The target is a YdaS family helix-turn-helix protein from Parasutterella.

Target sequence: MNLKDYCSFLKEAGVADPRRYLATELGLSKATINSYICGRRLISPENCLTLVNLSRGHLSCEELRPDIPWKFAQLDRSNAETGRLKKEIKQYLSCPGAEALTA

Starting antibody Fv, numbered sequentially along each chain: VH: EVKLEESGGGLVQPGGSMKLSCAASGFEFGYSIMDWVRQSPEKGLEWVAEIDDDDDGAATNYAESVKGRFTISRDDSRSVVYLQMNNLKPEDTGIYYCTGQEMEYWGQGTTLTVSS VL: DIVLTQSPASLAVSLGQRATISCRASESILLDWAYQLNWFQQKAGQPPKFLIYAASFLLSGVPARFSGSGSGTDFSLIIHPVEEDDTAVYFCQQSSKPPKTFGGGTKLEIK

A model of the two together, with the target as the first chain:
């Protein structure tokens, strides 16, 4: 499910304002969460991992950021692996020519 | 349909003040970052100010050239963003655009002329 | 401030051909694992229209003949095939670091 669908899920589960809830949990503004949903701002890899953990797997990194080559970083998506995945992706994108490897 | 309507532009003398308004509709204003962007032949497009949603005191940022002179504010109950402009200078002359949702939506602009 | 330098200042392209517009950033604009380089189109008498975000992602409703590319500090807007309706000034803009700066613009004409 995408982030918009997850907000609908939270609303049905009794969360009055899902975007405000997510903003509070991530330390962001509601407008930033809305920009993520509208696709005008890309979700940081760190916030992707936090959202996967917060949603207990209802969200996935591949759905939140399909442009990031998550497969290069780590295949095991357990919570124990969150910090290692963030480091690997950051290192990958810091290399010259990294975008060429994702073709 | 998204609509942004700027108003309040006109002719003003150097050192004067002017307040621009932007009425918004057709999108979720209370969940949107709003910006003012100006355009002149001399400087091209120039970002002026931004304002975040108003939870916990709407965060603002300004271009250095307007800091201390311009104030961006919002009234979410009326879906309006404002730009209070004080101590106006000739270099502030231009078309002022209201933008919404991280510059996805643009108004038609209102023209400010600062001239003696 | 991050300075964006566009080139050329103007170009004339034959109908159906390829237009390439360059934008160079004075420093890295990498943020959140993407290059925060946006492209806008402005036709005479109109406000700018958002075309491309994060260097290469088209906004909904933007024709597929527009594409963006680049990495590091060097970016391009490509229009292929060029149509009459593409006569406009094109601006790059960075959103990685305040202030959100724009390039100086490139005027595209159909010859």
């Amino acid at each position: 499910m995408n982030l918009k669908d997850y907000c609908s899920f939270l609303k049905e589960a009794g969360v009055a304002d899902p975007r405000r809830y997510l903003a509070t949990e991530l330390g962001l503004s509601k407008a930033t969460i809305n920009s993520y949903i509208c696709g005008r701002r890309l979700i940081s890899p760190e916030n992707c991992l936090t959202l996967v953990n917060l949603s207990r797997g209802h969200l996935s990194c591949e759905e939140l950021r399909p442009d990031i080559p998550w497969k290069f970083a780590q295949l095991d998506r357990s919570n124990a692996e969150t910090g290692r995945l963030k480091k690997e992706i950051k290192q990958y994108l810091s290399c010259p020519g990294a975008e060429a490897l994702t073709a | 349909e998204v609509k942004l309507e700027e108003s309040g532009g006109g002719l003003v003398q150097p050192g004067g003040s002017m307040k621009l308004s932007c009425a918004a509709s057709g999108f979720e204003f209370g969940y949107s970052i709003m910006d003012w962007v100006r355009q002149s032949p001399e400087k091209g497009l120039e970002w002026v100010a931004e304002i975040d949603d108003d939870d916990d005191g709407a965060a603002t940022n300004y271009a250095e050239s307007v800091k201390g002179r311009f104030t961006i504010s919002r009234d979410d109950s009326r879906s309006v963003v404002y730009l209070q402009m004080n101590n106006l200078k000739p270099e502030d002359t231009g078309i002022y655009y209201c933008t919404g949702q991280e510059m996805e939506y643009w108004g038609q602009g209102t023209t400010l002329t600062v001239s003696s | 401030d991050i300075v964006l330098t566009q080139s050329p200042a103007s170009l004339a392209v034959s109908l159906g051909q390829r237009a390439t517009i360059s934008c160079r950033a004075s420093e890295s604009i990498l943020l959140d694992w993407a290059y925060q380089l946006n492209w806008f189109q402005q036709k005479a008498g109109q406000p700018p229209k958002f075309l491309i975000y994060a260097a290469s992602f088209l906004l909904s409703g933007v024709p597929a003949r527009f594409s963006g590319s680049g990495s590091g500090t060097d970016f391009s807007l490509i229009i292929h095939p060029v149509e009459e309706d593409d006569t406009a000034v094109y601006f790059c803009q960075q959103s990685s670091k305040p202030p959100k700066t724009f390039g100086g613009g490139t005027k595209l004409e159909i010859k």

All structures and outcomes here are predictions from a structural model, unverified by experiment.

The first candidate has glycine in place of heavy-chain Gln101, aspartate in place of heavy-chain Glu102 and isoleucine in place of light-chain Leu30. Predicted binding moves sharply downward. In the starting design, Gln101 of CDR-H3 rests against target Cys38, while Glu102 hydrogen-bonds to target Ser35 and forms a salt bridge with Arg41. The candidate has no reliable pose, so the cause is unclear.

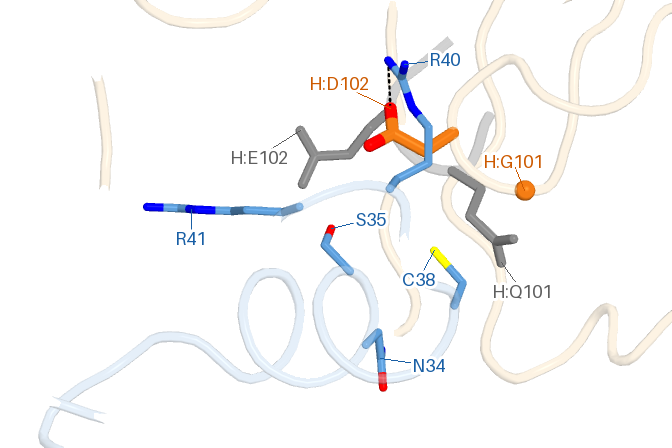
Heavy-chain Gly101 and Asp102 with target Ser35, Cys38 and Arg41; close-ups show old side chains in gray, new ones in orange and target residues in blue. The close-ups each come from a single predicted structure, whose polar contacts are dashed; the discussion ignores those that don't recur across predictions.

When lysine is introduced in place of heavy-chain Asp55, the modelled complex is weaker. This CDR-H2 aspartate forms salt bridges with target Arg20 and Lys30, whereas lysine keeps no lasting contact. A positive charge probably suits this basic patch poorly.

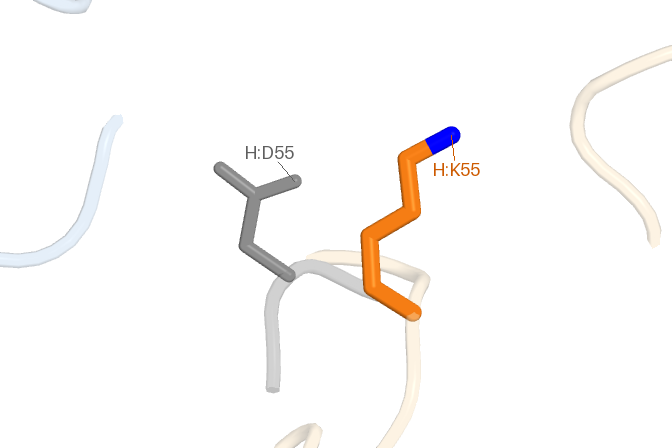
Lysine in place of heavy-chain Asp55, with the old binder laid onto the new pose and no target residue near enough to draw.

With phenylalanine in place of heavy-chain Tyr31, glutamate in place of heavy-chain Asp52 and tyrosine in place of light-chain Asp32, the binder is expected to bind far less tightly. Tyr31 hydrogen-bonds to target Asp17, which phenylalanine's side chain cannot do. Asp52 bonds to target Ser29, and Asp32 lies against target Ser44. No dependable pose emerges to separate these effects.

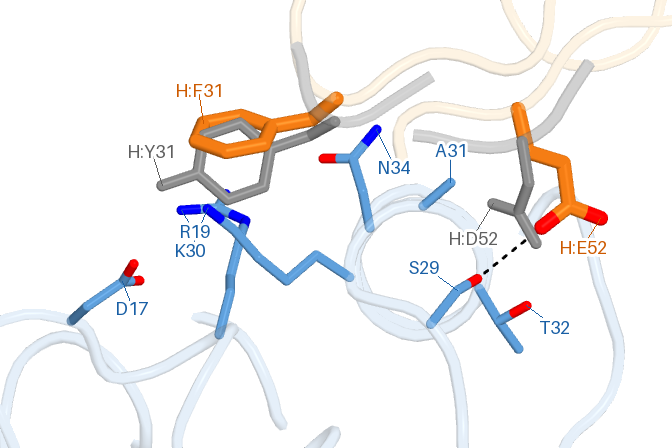
Heavy-chain Phe31 and Glu52 with target Asp17, Arg19, Ser29 and Asn34.

Introduce leucine in place of heavy-chain Gly30, isoleucine in place of heavy-chain Asp52 and serine in place of light-chain Asp32, and the prediction is a steep decline in binding. Gly30 only grazes target Lys30, but isoleucine cannot replace Asp52's hydrogen bond to target Ser29. That loss may contribute, though the pose is too uncertain to tell.

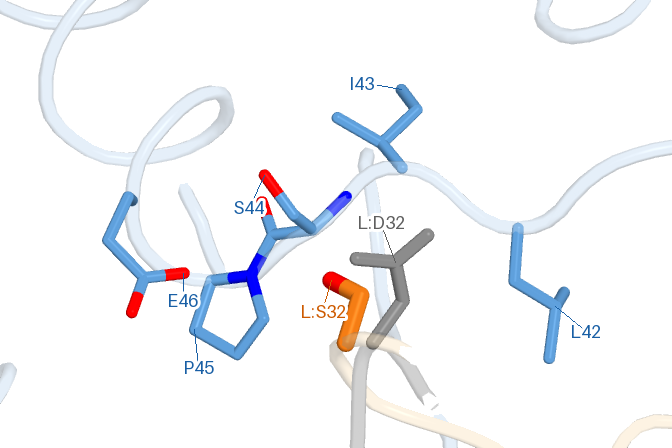
Serine in place of light-chain Asp32, laid onto the earlier pose, with target Ser44, Pro45 and Glu46.

Once alanine goes in place of heavy-chain Ser32, threonine in place of light-chain Leu30 and proline in place of light-chain Ala54, the design becomes a weaker binder in the model. The first two positions hardly touch the target, and proline keeps alanine's contact with target Leu42. The pose shifts, however, and light-chain Asp32 loses target Ser44 and Arg65, suggesting an indirect cost.

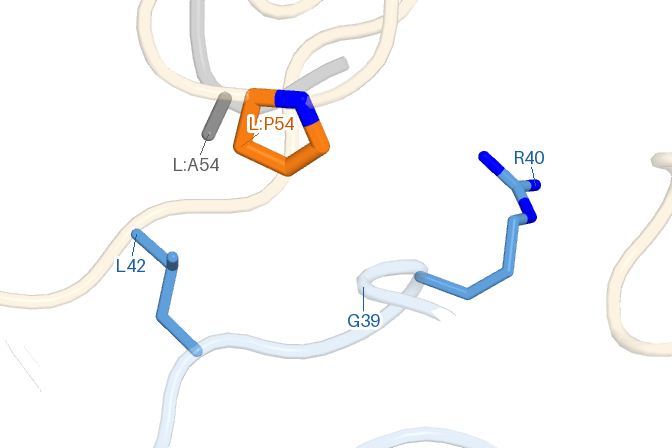
Proline in place of light-chain Ala54, with the old binder laid onto the new pose, near target Gly39, Arg40 and Leu42.

With histidine in place of light-chain Tyr53, the complex is predicted to form more readily. At this framework position, tyrosine hydrogen-bonds to the backbone of target Gly39 and touches Leu42. Histidine keeps both interactions, adds a bond to the backbone of target Arg40 and packs against that residue. Its smaller ring, with two nitrogens, seems to fit this loop better. The candidate becomes the incumbent.

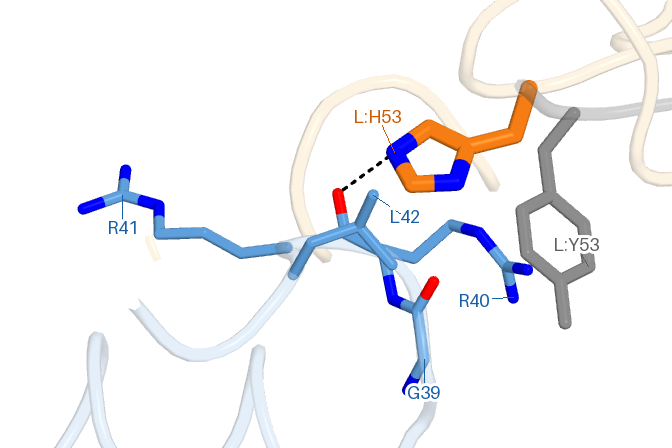
Histidine in place of light-chain Tyr53, with target Gly39, Arg40 and Leu42.

Next, the heavy chain takes valine in place of Gly30, aspartate in place of Ile33, leucine in place of Asp53 and glutamate in place of Asp55. Computed binding heads far downward, with no trustworthy pose. In the incumbent, Ile33 touches target Ala31, and Asp53 hydrogen-bonds to the backbone of target Lys30 and Ala31. Leucine may crowd that spot, but its effect is not isolated.

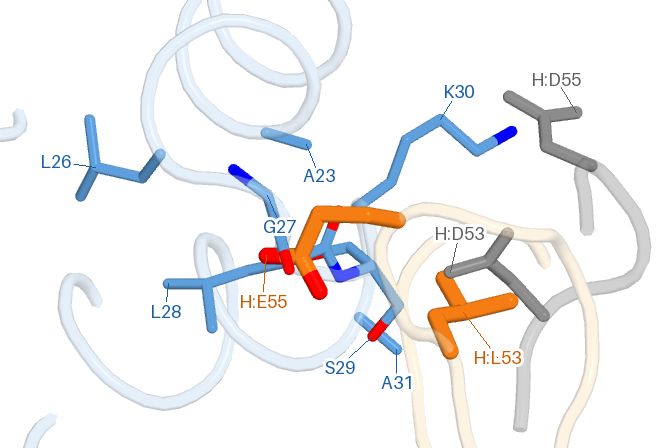
Heavy-chain Leu53 and Glu55, laid onto the earlier pose, with target Ser29, Lys30 and Ala31.

When the heavy chain receives aspartate in place of Glu28, tyrosine in place of Ile33 and aspartate in place of Glu102, the predicted complex is tighter. Asp28 retains the salt bridge to target Arg19, and Asp102 retains the bonds to target Ser35 and Arg41. Tyr33 still touches target Ala31, but also reaches Arg41 and hydrogen-bonds to both it and Thr32. Heavy-chain Glu50 gains a salt bridge to the same arginine, although light-chain Lys100 now brings a like charge close. The richer network around target Arg41 plausibly explains the gain, and all three substitutions enter the incumbent.

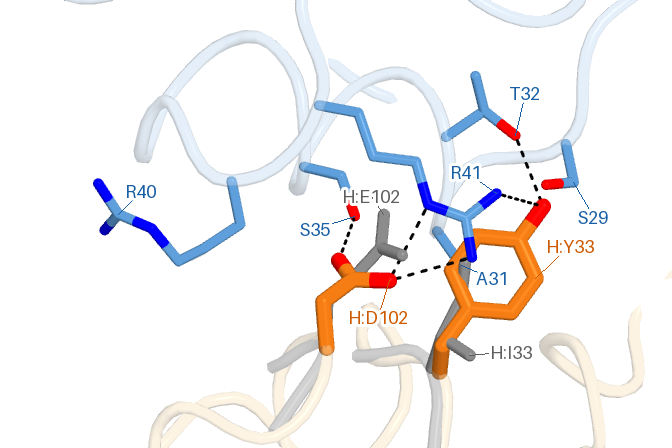
Heavy-chain Tyr33 and Asp102 with target Ala31, Thr32, Ser35 and Arg41.

With aspartate in place of heavy-chain Gly30, serine in place of heavy-chain Asp53, lysine in place of light-chain Leu31 and tyrosine in place of light-chain Lys100, the binder is expected to bind more tightly. Ser53 preserves the bonds to the backbone of target Lys30 and Ala31, while Asp30 and Lys31 contribute little or no contact. Heavy-chain Asp55 trades its salt bridge with target Arg20 for contacts with Ser29 and the Lys30 backbone. Tyr100 makes no stable contact but removes the positive charge beside target Arg41, which may help. All four carry forward as the new incumbent.

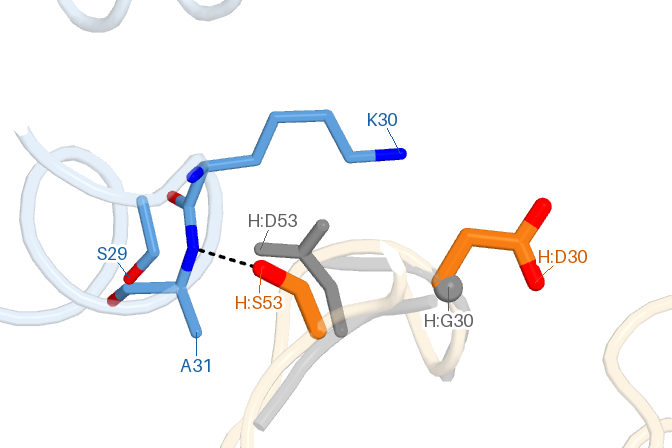
Heavy-chain Asp30 and Ser53 with target Ser29, Lys30 and Ala31.

Introduce aspartate in place of heavy-chain Tyr31, glutamate in place of heavy-chain Tyr33, isoleucine in place of light-chain Asp32 and tyrosine in place of light-chain His53, and modelled binding declines heavily. No credible pose remains. The two CDR-H1 tyrosines pack against target Arg19, Lys30, Asn34, Ala31 and Arg41, a surface that acids probably cannot cover. The light chain also gives up its favorable histidine.

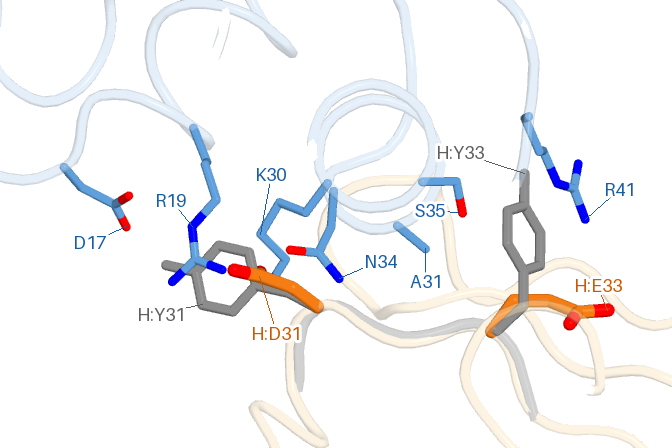
Heavy-chain Asp31 and Glu33, laid onto the earlier pose, with target Asp17, Arg19, Ala31 and Arg41.

Once arginine stands in place of heavy-chain Asp28, glutamate in place of heavy-chain Asp54 and lysine in place of light-chain Phe50, the design is predicted to be a much weaker binder. Asp28 pairs with target Arg19, while Asp54 and Phe50 only brush target Lys30 and Arg40. Repulsion from the two arginines is plausible, but the pose is too doubtful to confirm it.

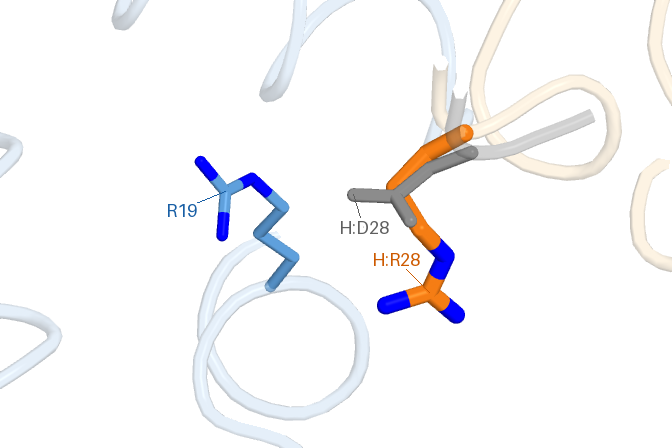
Arginine in place of heavy-chain Asp28, with target Arg19.

With glycine in place of heavy-chain Ser53, the modelled complex forms about as readily. Serine's contacts give way to a backbone-to-backbone hydrogen bond with target Ala31, and heavy-chain Asp55 returns to target Arg20. The serine side chain appears dispensable, though the incumbent keeps it.

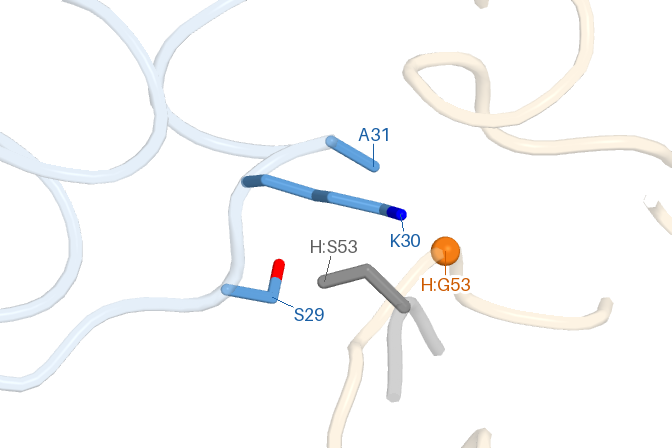
Glycine in place of heavy-chain Ser53, with target Ser29, Lys30 and Ala31.

Another candidate has arginine in place of Tyr31, isoleucine in place of Asp54 and lysine in place of Gln101 on the heavy chain, plus tryptophan in place of light-chain Phe50. The predicted direction is steeply downward. Arg31 gains a salt bridge with target Asp17 but sits near the positive Arg19, which loses its bridge to heavy-chain Asp28. Lys101 lacks the hydrogen bond that Gln101 makes to target Asn34 in the incumbent, and Ile54 has no lasting contact. Trp50 does pack against target Arg40, but the disruption seems to outweigh that.

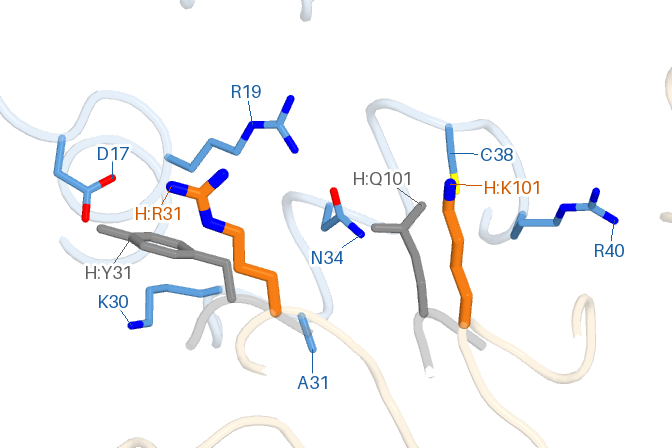
Heavy-chain Arg31 and Lys101 with target Asp17, Arg19, Asn34 and Cys38.

When glutamate alone is introduced in place of heavy-chain Asp52, the computed complex is much weaker. Glutamate still hydrogen-bonds to target Ser29, but neighboring heavy-chain Ser53 loses its bonds to the backbone of target Lys30 and Ala31. One extra methylene apparently pushes CDR-H2 out of position despite the unchanged charge.

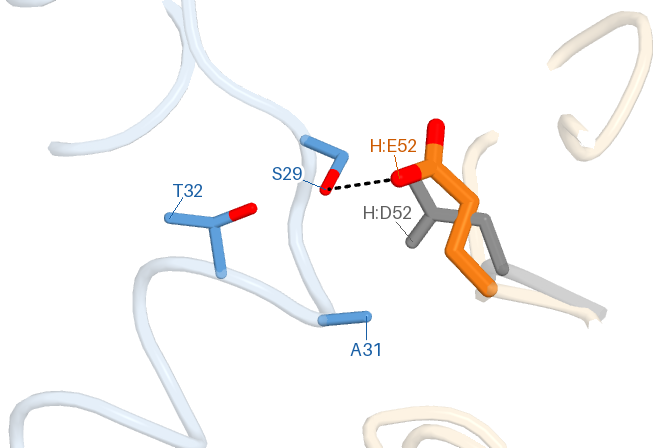
Glutamate in place of heavy-chain Asp52, with target Ser29, Ala31 and Thr32.

With aspartate in place of heavy-chain Tyr33, isoleucine in place of heavy-chain Ser53 and glutamate in place of light-chain His53, the binder is expected to hold the target far less tightly. The pose is unreliable. The incumbent uses these positions to hydrogen-bond to target Thr32, Arg41 and the backbone at Lys30, Ala31, Gly39 and Arg40. Added negative charge seems unable to compensate.

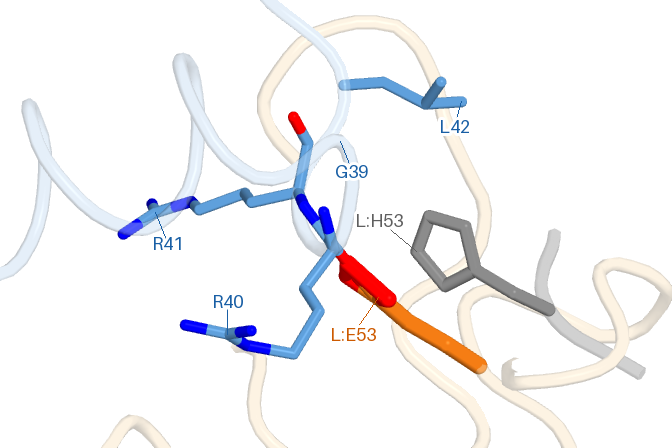
Glutamate in place of light-chain His53, with target Gly39, Arg40 and Leu42.

Introduce phenylalanine in place of light-chain Tyr100, and the model shows essentially no shift in binding. Neither ring makes lasting contact from this CDR-L3 position, so the hydroxyl seems unimportant. The incumbent stands.

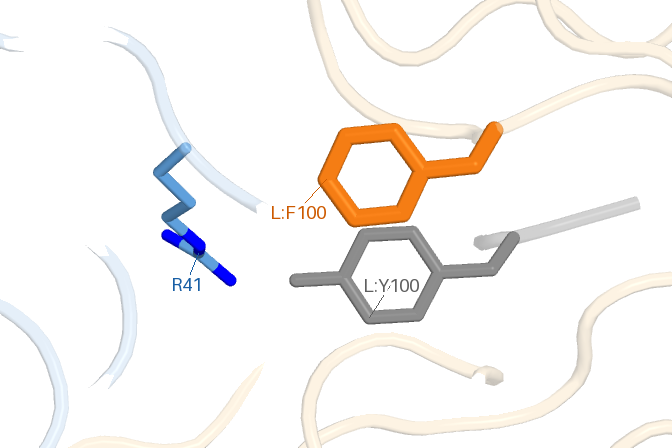
Phenylalanine in place of light-chain Tyr100, with target Arg41.

Once the heavy chain has aspartate in place of Tyr31, tyrosine in place of Asp52, leucine in place of Ser53 and tyrosine in place of Asp54, it yields a far weaker predicted binder, with no convincing pose. Tyr31's broad contact is given up, and three large side chains replace small ones beside target Ser29, Lys30 and Ala31. Either change could be responsible.

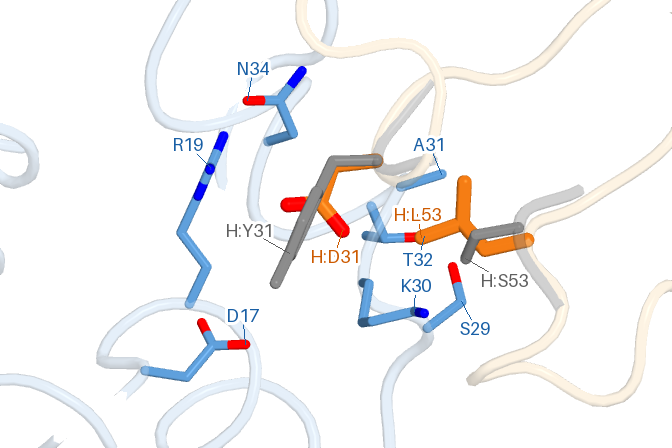
Heavy-chain Asp31 and Leu53, laid onto the earlier pose, with target Asp17, Arg19, Lys30 and Ala31.

With alanine in place of heavy-chain Ser53, the complex is predicted to form about as readily. Alanine bonds through its own backbone to that of target Lys30 and Ala31, and heavy-chain Asp55 again pairs with target Arg20. As with glycine, a small residue seems sufficient, and the incumbent stays.

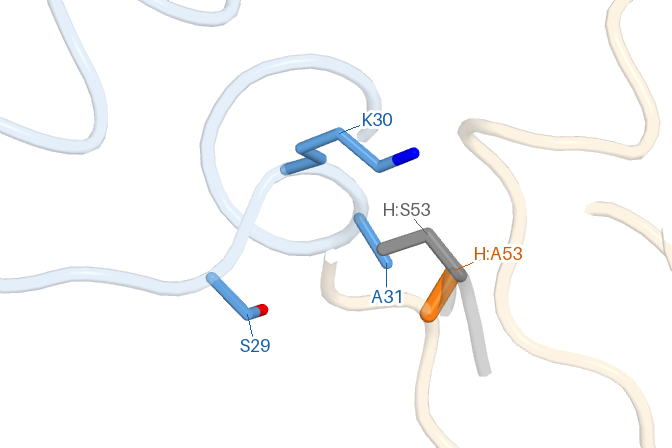
Alanine in place of heavy-chain Ser53, with target Ser29, Lys30 and Ala31.

The best design is this incumbent, which carries heavy-chain Asp28, Asp30, Tyr33, Ser53 and Asp102 with light-chain Lys31, His53 and Tyr100. Its interface is confidently modelled, and its predicted binding is far better than that of the starting design.

Final sequence: VH: EVKLEESGGGLVQPGGSMKLSCAASGFDFDYSYMDWVRQSPEKGLEWVAEIDSDDDGAATNYAESVKGRFTISRDDSRSVVYLQMNNLKPEDTGIYYCTGQDMEYWGQGTTLTVSS VL: DIVLTQSPASLAVSLGQRATISCRASESILKDWAYQLNWFQQKAGQPPKFLIHAASFLLSGVPARFSGSGSGTDFSLIIHPVEEDDTAVYFCQQSSKPPYTFGGGTKLEIK

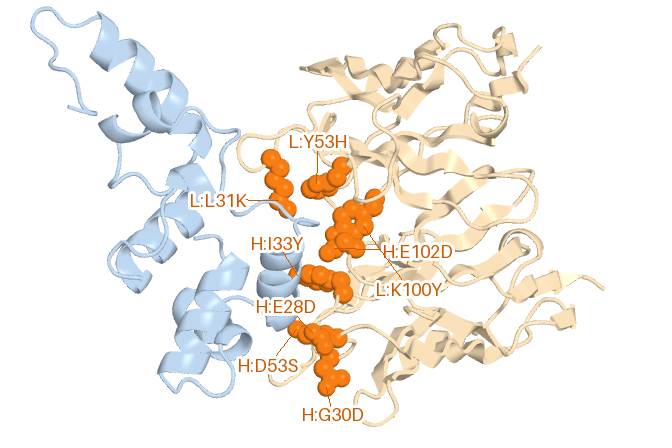
The whole final complex, with the target in pale blue, the binder in pale orange and side chains that differ from the start as orange spheres.

The predictions favor acidic side chains facing the target's basic residues: heavy-chain Asp28 at Arg19, Asp55 near Arg20 and Lys30, Glu104 at Arg40, and Glu50 and Asp102 at Arg41. Between these, they favor rings that both pack and hydrogen-bond. Heavy-chain Tyr31 serves target Asp17 and Asn34, heavy-chain Tyr33 serves Thr32 and Arg41, and light-chain His53 serves the backbone of Gly39 and Arg40. Light-chain Trp33 and Phe57, never varied, cover target Pro45, Asp67 and Ile68.

Beside target Ser29 to Ala31, the preference is for short side chains, with aspartate at heavy-chain position 52 and serine, alanine or glycine at 53. The clearest things to avoid are lengthening heavy-chain Asp52 and making heavy-chain position 55 positive. Positive charge near the target's arginines, bulk in CDR-H2 and loss of the CDR-H1 tyrosines also look unfavorable, though that evidence comes from combined substitutions.